User: My starting design is a nanobody against an EfeO-type cupredoxin-like domain-containing protein from Leucobacter. How does it sit?

Target: MLAILLSVGLAGCAAGKPPVVPSDDDAKVAVTVRVVDNSFEPSEITIDAGQAVNWVFEGPSSEHDVVADDGSFVSELMRSGSYTHVFTDAGSFDYLCSTHPEMRGNVTVE

Nanobody: QVQLVETGGGLVQPGGSLRLSCTASGFTFSTKSMTWYRQAPGKQRELVAVILAVNNYTNYTDSVRGRFTISRDNTKNMVYLQMNSLKPEDTAVYYCNVFGGDSWGQGTQVTVSS

Here is the predicted structure of the unmutated complex.
């Protein structure tokens, strides 16, 4: 078979979704954010460093994810389920849904 | 202070192309994700495209997907919007911004008229 597949990679290697970061499933949840068509509820939250946020995917129609601006948390696409991230550092963390970029949220960590 | 200057707008026929540019200053450009928004007369400003700082991941609102391409040049502190196959409904003032930002430039007018 031809080894010319290398020539396709340049165009097909345009930036994809950042790598999924595994959920912190064992963490004690401080705040829950509902992920629905097409919003994060609440969209802006404040927590203390060391606390965890749990995003609960409720759909009902569309798959969503959470994708941090800096890549520090990235979930899989889900219609239902949850994703948890422990925030260890103070800062401001913007995120979006990769399939609905108008869906925006923020976690402020103190 | 965050400053954003949009250029490259103009009048173009349906099916035409334009390339918008945004010069950004007042922040560390290479570490910030960038967006394009547009606002048509009498309508709310809507997101058009986003490019994340972390890996240059791009995404688009459905009405422009496949026609518009966002890109950036960190050495020049610039973000671009290549607009192809333009339609009258793309007529708007186009704005760039830092993702999540509240500072706005004057924008650049794009008019698509037959």
């Amino acid at each position: 078979m031809l080894a010319i597949l290398l020539s396709v990679g340049l165009a097909g290697c345009a930036a994809g979704k950042p790598p999924v970061v595994p959920s912190d499933d064992d963490a004690k949840v401080a705040v829950t954010v509902r992920v629905v068509d097409n919003s994060f509820e609440p969209s802006e939250i404040t927590i203390d460093a060391g606390q965890a946020v749990n995003w609960v995917f409720e759909g009902p129609s569309s798959e969503h994810d959470v994708v941090a601006d800096d890549g520090s948390f990235v979930s899989e696409l889900m219609r239902s389920g949850s994703y948890t991230h422990v925030f260890t550092d103070a800062g401001s963390f913007d995120y979006l849904c990769s399939t609905h970029p108008e869906m925006r949220g923020n976690v402020t960590v103190e | 202070q965050v400053q954003l200057v949009e250029t490259g707008g103009g009048l173009v026929q349906p099916g035409g192309s334009l390339r918008l540019s945004c010069t950004a200053s007042g922040f560390t450009f290479s570490t910030k994700s960038m967006t394009w928004y547009r606002q048509a007369p009498g309508k709310q400003r809507e997101l058009v495209a986003v490019i994340l700082a972390v890996n240059n991941y791009t995404n688009y609102t459905d009405s422009v997907r496949g026609r518009f391409t966002i890109s950036r040049d960190n050495t020049k502190n610039m973000v671009y919007l290549q607009m192809n196959s333009l339609k009258p409904e793309d007529t708007a003032v186009y704005y760039c911004n830092v993702f999540g930002g509240d500072s706005w430039g004057q924008g650049t007018q794009v008019t698509v008229s037959s």

Reply: The structures and binding outcomes here all come from computation, not experiment. Numbering runs sequentially along each chain, without an antibody scheme.

The binder leans mostly on CDR2. Its L52, V54, N55 and Y57 surround target P18, with V54 also reaching target D70 and G71. Its N55 hydrogen-bonds to the target backbone at G16, while its Y57 and N59 do so at S98. Binder V50 meets target L96, and framework L47 meets target P101. From CDR1, S33 hydrogen-bonds to target D69, and from CDR3, F99 lies across the target's strand residues D94, Y95, L96 and R104.

User: Does S33R+F99H+G100Q strengthen how the binder holds onto the target?

Reply: No, predicted binding gets much weaker, and the binder has no reliable placement. Losing the serine's hydrogen bond to target D69 or the phenylalanine's cover over the strands could be responsible, but the edits can't be separated.

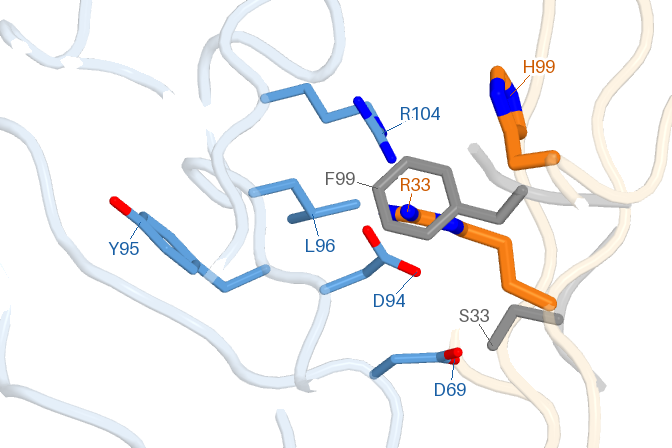
F99H and S33R overlaid on the earlier pose, with old side chains gray, new ones orange, and target residues including D69, L96 and R104 blue. Throughout, dashed lines are the polar contacts of just the one model drawn; the discussion ignores those that don't recur across predictions.

User: Is V50A+N59Q likely to be harmful to binding?

Reply: Yes, it is predicted to be harmful. The glutamine hydrogen-bonds to the target backbone at C97 and S98, but alanine loses the valine's contact with target L96, and binder F99 leaves target Y95. The lost hydrophobic contact may outweigh the polar gain.

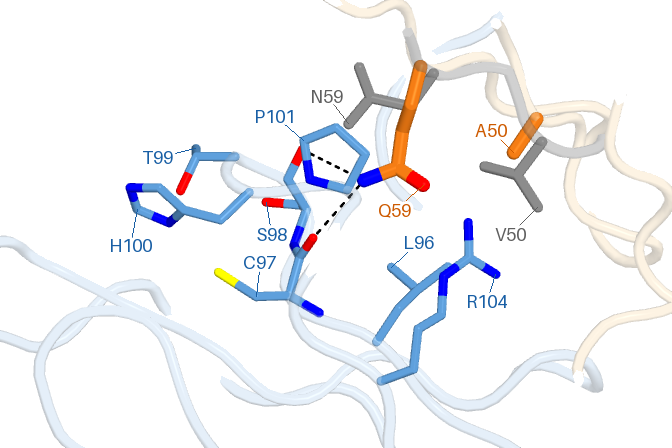
N59Q and V50A beside target L96, C97, S98 and P101.

User: So if I introduce L52D+N55V+N56I, does binding go down?

Reply: Yes, it drops sharply in the prediction, leaving no trustworthy pose. Binder L52 and N55 both rest against target P18 in the starting design. Aspartate may suit that nonpolar ring poorly, and valine's side chain cannot hydrogen-bond to target G16.

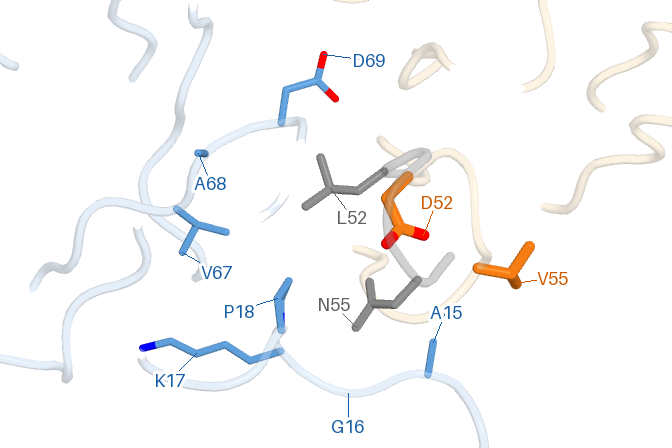
L52D and N55V overlaid on the earlier pose, near target G16, P18 and D69.

User: Would L52V+A53Y strengthen how the binder grips the target?

Reply: No, the modelled grip weakens greatly, and the docking becomes uncertain. Valine may fall short of target P18, which leucine reaches, or tyrosine may crowd target D69, which alanine only grazes.

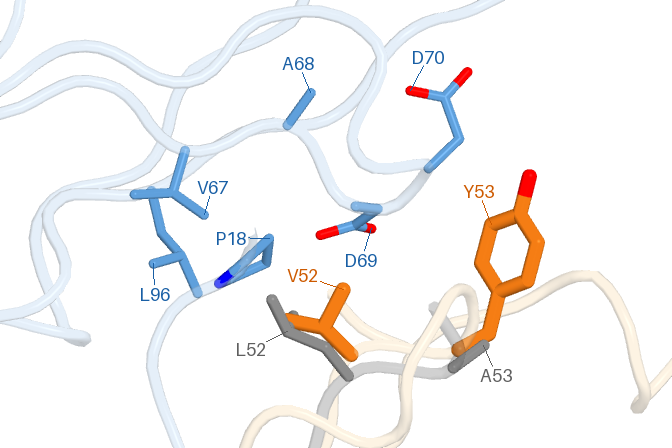
L52V and A53Y with target P18, D69 and D70.

User: Does N55Y+N56G+G101S strengthen the binder's hold?

Reply: No, computed binding gets far weaker, with no dependable arrangement. Of these binder residues, only N55 starts with substantial contacts, to target G16 and P18, so its replacement is the natural suspect, though unproven.

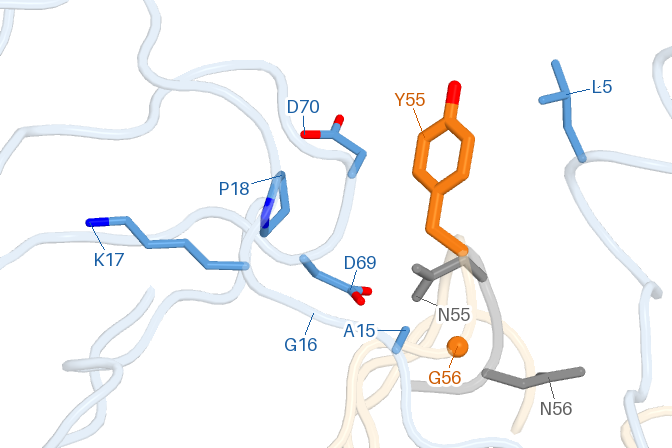
N55Y and N56G near target A15, G16 and P18.

User: Is F99E likely to hurt binding?

Reply: Yes, it is expected to hurt, and the binder's position becomes unclear. Phenylalanine spreads a nonpolar face over target D94, Y95, L96 and R104. Glutamate could in principle pair with that arginine, but the patch appears to prefer the ring.

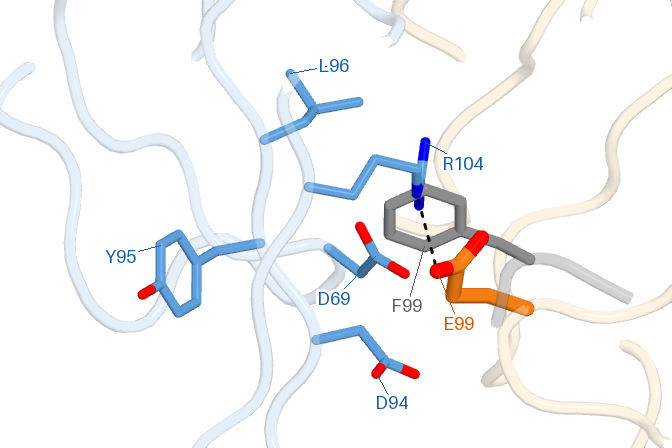
F99E against target D94, Y95, L96 and R104.

User: If I introduce N56G+Y57F, does binding go down?

Reply: No, predicted binding goes up, and this mutant becomes the working design. Phenylalanine keeps the tyrosine's contacts with target G16, K17 and S98 but loses P18 and the hydrogen bond to S98. Glycine, like the asparagine, only brushes target A15. These contacts don't explain the gain, though glycine might ease the loop's turn.

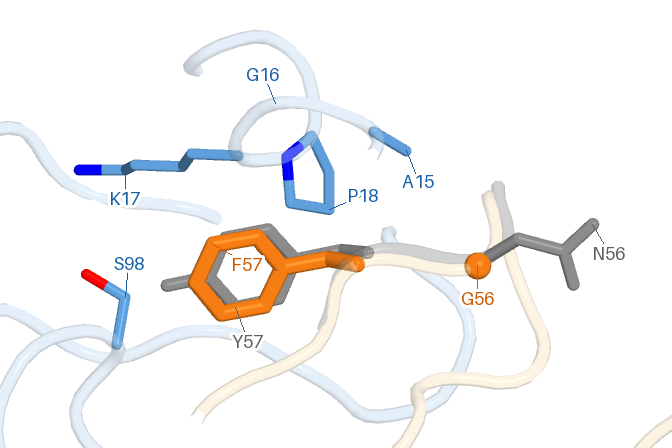
Y57F and N56G alongside target A15, G16, K17 and S98.

User: Would V54F+F57Y+F99L tighten the grip?

Reply: No, the predicted grip is far weaker than the working design's, and no convincing complex forms. A ring may fit poorly where valine meets target P18, D70 and G71, or leucine may cover the strands less well. No single edit is isolated.

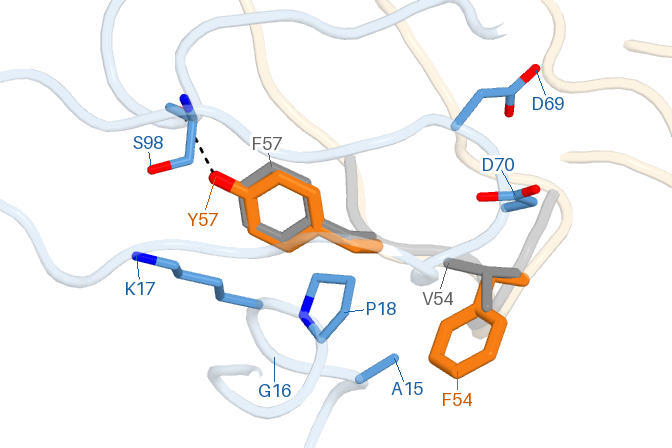
F57Y and V54F with target K17, P18, D70 and S98.

User: Does N55D strengthen the hold on the target?

Reply: No, modelled binding gets much weaker, without a settled pose. Asparagine hydrogen-bonds to the backbone of target G16 and touches P18. Aspartate is nearly the same shape, so its negative charge or missing hydrogen-bond donor is probably the trouble.

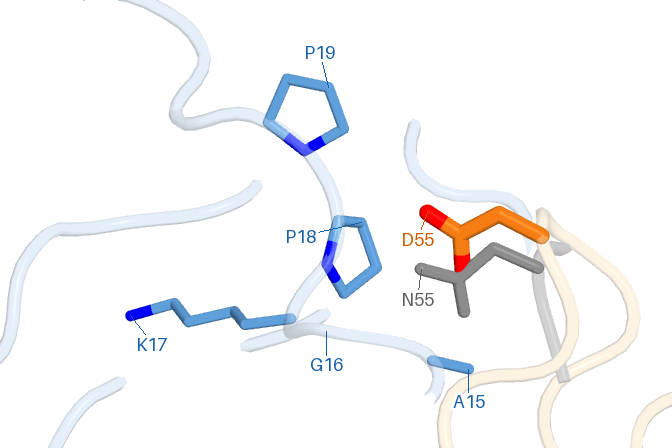
N55D next to target G16, K17 and P18.

User: Is S33I+F99Y+G100D likely to be harmful?

Reply: Yes, very harmful by prediction, and the new contacts can't be read reliably. Isoleucine lacks the hydroxyl that serine offers target D69, tyrosine adds one at the strand patch, and aspartate brings like charge near target D94. Any of these could contribute.

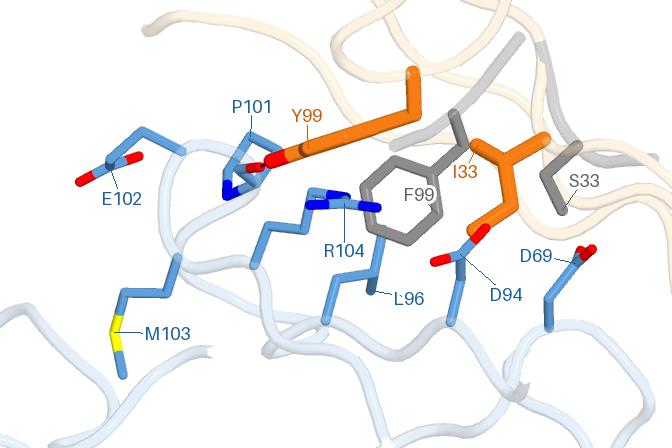
F99Y and S33I among target D69, D94, L96 and R104.

User: So with A53R+F57Y+D102S, does binding go down?

Reply: No, it goes up greatly in the prediction, making this the working design. Where alanine hardly reaches target D69, arginine forms salt bridges with both D69 and D70. The restored tyrosine lies against target G16, K17 and P18, while binder position 102 still has no lasting contact.

Elsewhere, binder V54 gains a backbone-to-backbone hydrogen bond with target D69, and binder L47 reaches target E102, although binder L52 and N55 let go of the target's G16–P18 stretch. Charge pairing with the acidic loop is the most plausible explanation, but the arginine isn't tested alone.

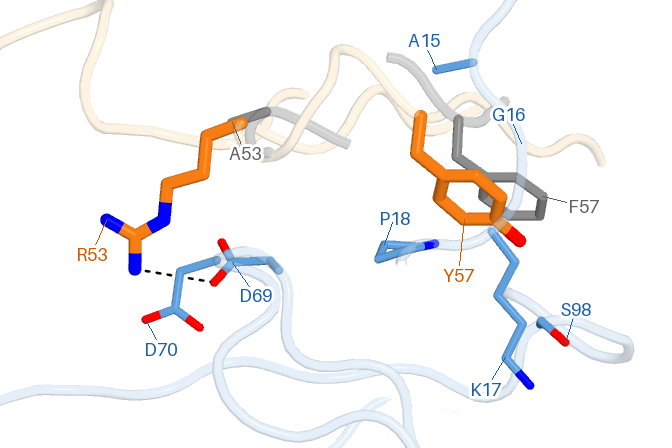
F57Y and A53R with target K17, P18, D69 and D70.

User: Would T58K strengthen the binder's grip?

Reply: No, computed binding stays roughly where it was, so the edit isn't kept. Threonine and lysine both merely skim target A15, which suggests the new charge has little to work with.

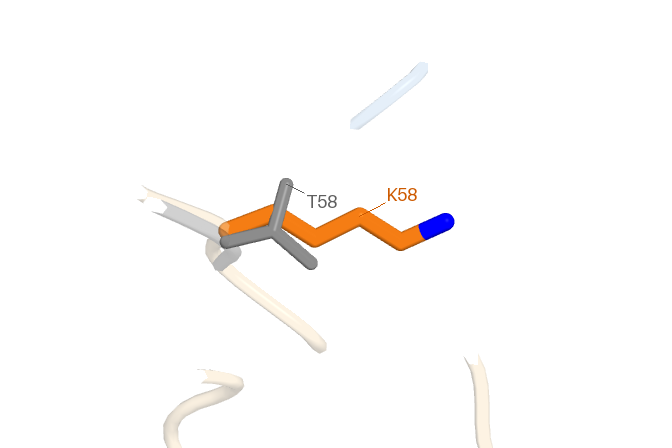
T58K, with no target residue close enough to draw.

User: Does V54Y+T58I+G100A give a stronger hold?

Reply: No, predicted binding gets much weaker. Tyrosine keeps the backbone hydrogen bond to target D69 but trades packing there for target P19. Isoleucine and alanine make little or no contact. Binder Y37 gains a hydrogen bond to target R104, while binder L47 loses target E102. These modest shifts don't account for so large a drop.

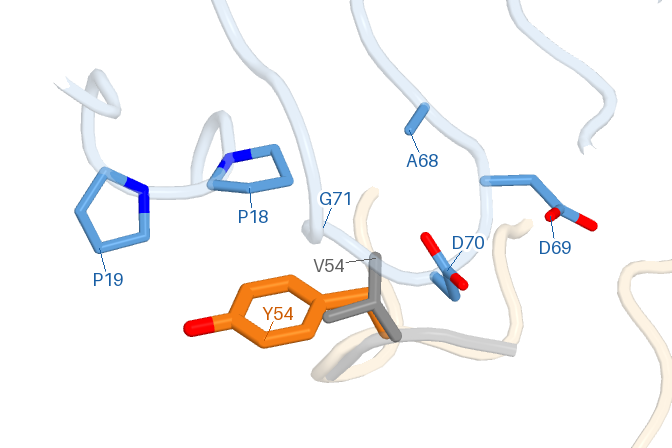
V54Y beside target P18, P19, D69 and D70.

User: Is R53Q+G56K+Y57N likely to damage binding?

Reply: Yes, severe damage is predicted, with no credible docking. Glutamine cannot keep the salt bridges to target D69 and D70, and asparagine removes the ring lying along target G16, K17 and P18. Either loss could matter, as could replacing the flexible glycine.

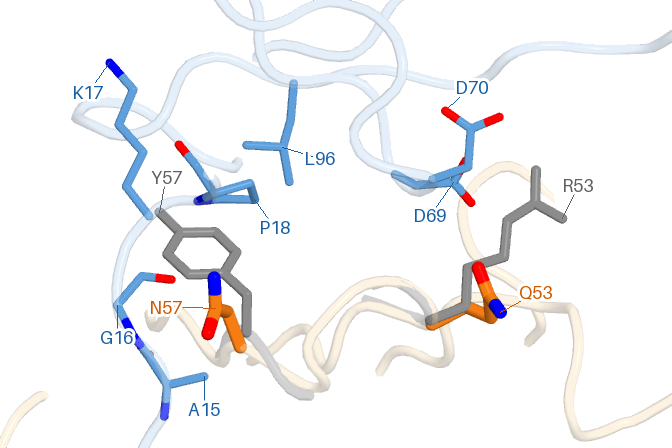
R53Q and Y57N overlaid on the earlier pose, near target K17, P18, D69 and D70.

User: If I make R53K+T58A+F99V, does binding drop?

Reply: Yes, modelled binding drops steeply, and the placement is unresolved. Lysine keeps the charge but may not span target D69 and D70 as arginine's broad tip does. Valine also offers the strands much less surface than phenylalanine, so lysine can't be judged separately.

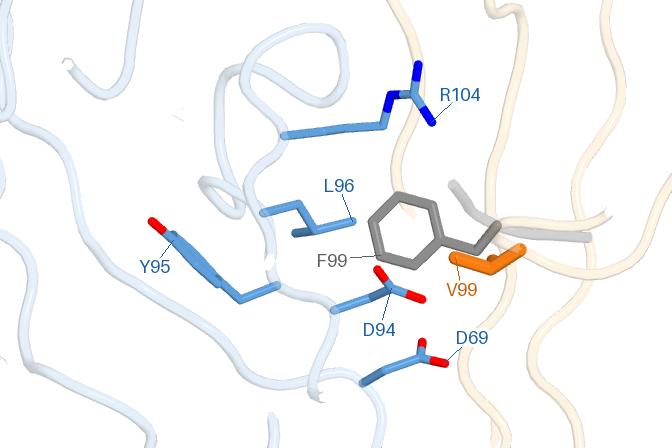
F99V facing target D69, D94, Y95, L96 and R104.

User: Would R53S+V54P+F99Y make the grip stronger?

Reply: No, the expected grip is far weaker, and no pose stands out. Serine gives up the salt bridges, proline has no backbone NH to offer target D69, and tyrosine makes the ring on the strands more polar. Their shares of the loss are unknown.

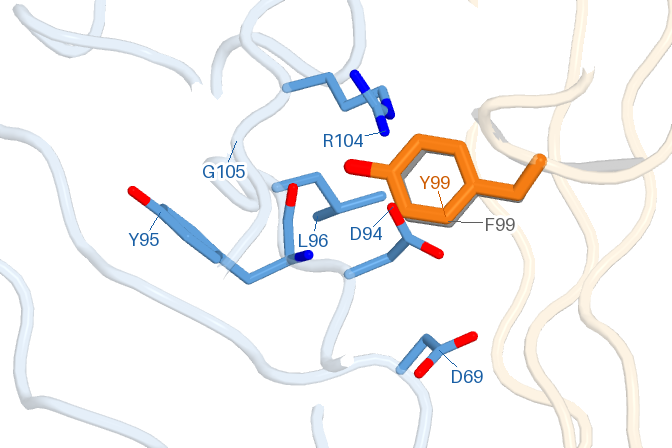
F99Y overlaid on the earlier pose, by target D94, Y95, L96 and R104.

User: Does N59F strengthen how the binder holds on?

Reply: Yes, it strengthens predicted binding and joins the working design. Asparagine hydrogen-bonds to the backbone of target S98 and touches P101. Phenylalanine gives up that bond but nestles among target K17, L96, S98 and P101.

Binder L52 also regains target P18, and framework R65 hydrogen-bonds to the backbone of target T99. In exchange, binder R53 loses packing against target D70, and binder V54 loses target P18 and its backbone bond to D69. Filling the partly nonpolar patch appears to be worth these losses.

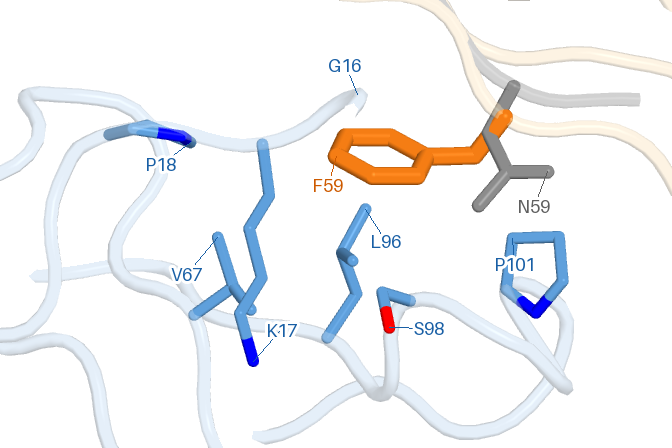
N59F among target K17, L96, S98 and P101.

User: Is V54Y alone likely to be harmful?

Reply: No, it is predicted to be about neutral, and the working design keeps valine. Tyrosine holds the contact with target D70, adds P18 and G71, and recovers the backbone bond to D69, all without evident benefit. The drop with V54Y+T58I+G100A may therefore reflect the companion edits or the different background.

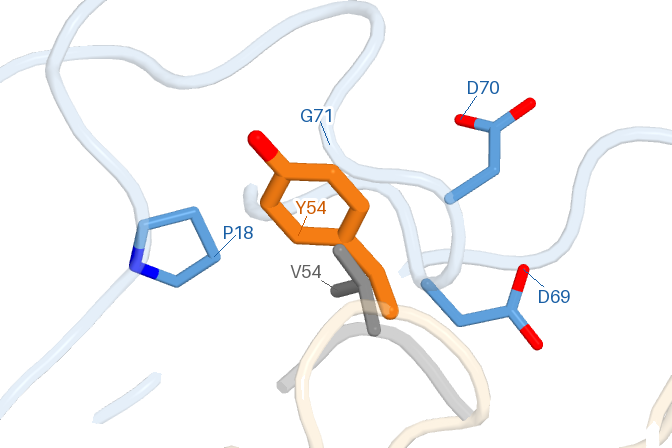
V54Y near target P18, D69, D70 and G71.

User: So if I introduce F59N+G100S, does binding go down?

Reply: Yes, computed binding falls a long way. Asparagine recovers its hydrogen bond to target S98 and serine makes one to target D94, but the ring's contacts with target K17 and L96 disappear. Binder L52, R65 and F99 also lose target P18, T99 and D69, respectively. This fits a preference for the ring, though the serine may carry its own cost.

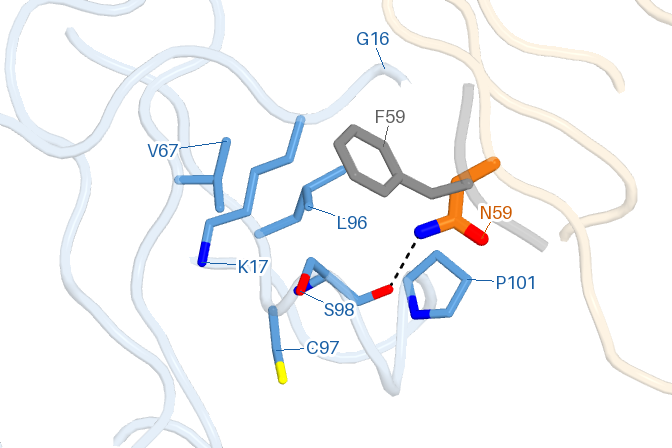
F59N with target K17, L96, S98 and P101.

User: Which design comes out best overall?

Reply: The one carrying A53R+N56G+N59F+D102S, with binder position 57 back at tyrosine. It is predicted to bind far better than the start, and its interface is modelled with confidence.

Its sequence: QVQLVETGGGLVQPGGSLRLSCTASGFTFSTKSMTWYRQAPGKQRELVAVILRVNGYTFYTDSVRGRFTISRDNTKNMVYLQMNSLKPEDTAVYYCNVFGGSSWGQGTQVTVSS

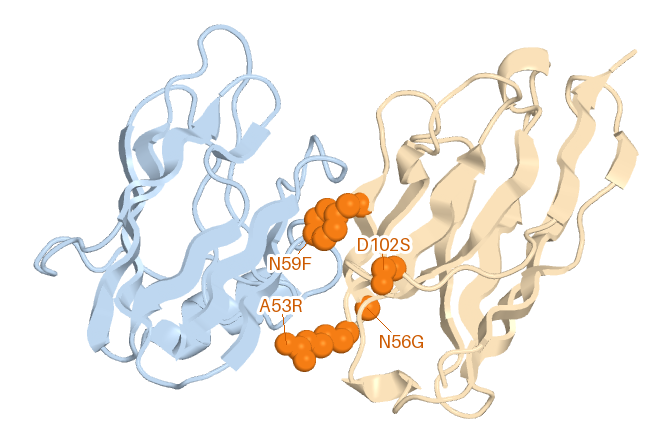
The whole final complex, with the target pale blue, the binder pale orange, and side chains that differ from the start as orange spheres.

User: What does this target want from a binder?

Reply: The predictions favor a positive charge facing target D69 and D70, supplied by binder R53, with the small, polar S33 alongside. They also favor aromatic rings at three binder positions: F99 across the target's strands, F59 among target K17, L96, S98 and P101, and tyrosine or phenylalanine at 57 along target G16 and K17. The binder's hydrophobic L47, V50 and L52 fill in around them, while its positions 54 and 58 tolerate tyrosine and lysine, respectively, as single edits.

The clearest things to avoid are aspartate at binder position 55 and glutamate at 99, each of which lowers predicted binding alone. Shrinking binder V50 or replacing S33, L52, R53 or G100 also looks risky, though that evidence comes only from combined edits. Extra hydrogen bonds don't reliably help: around target L96 and P101, the predictions favor broad nonpolar contact.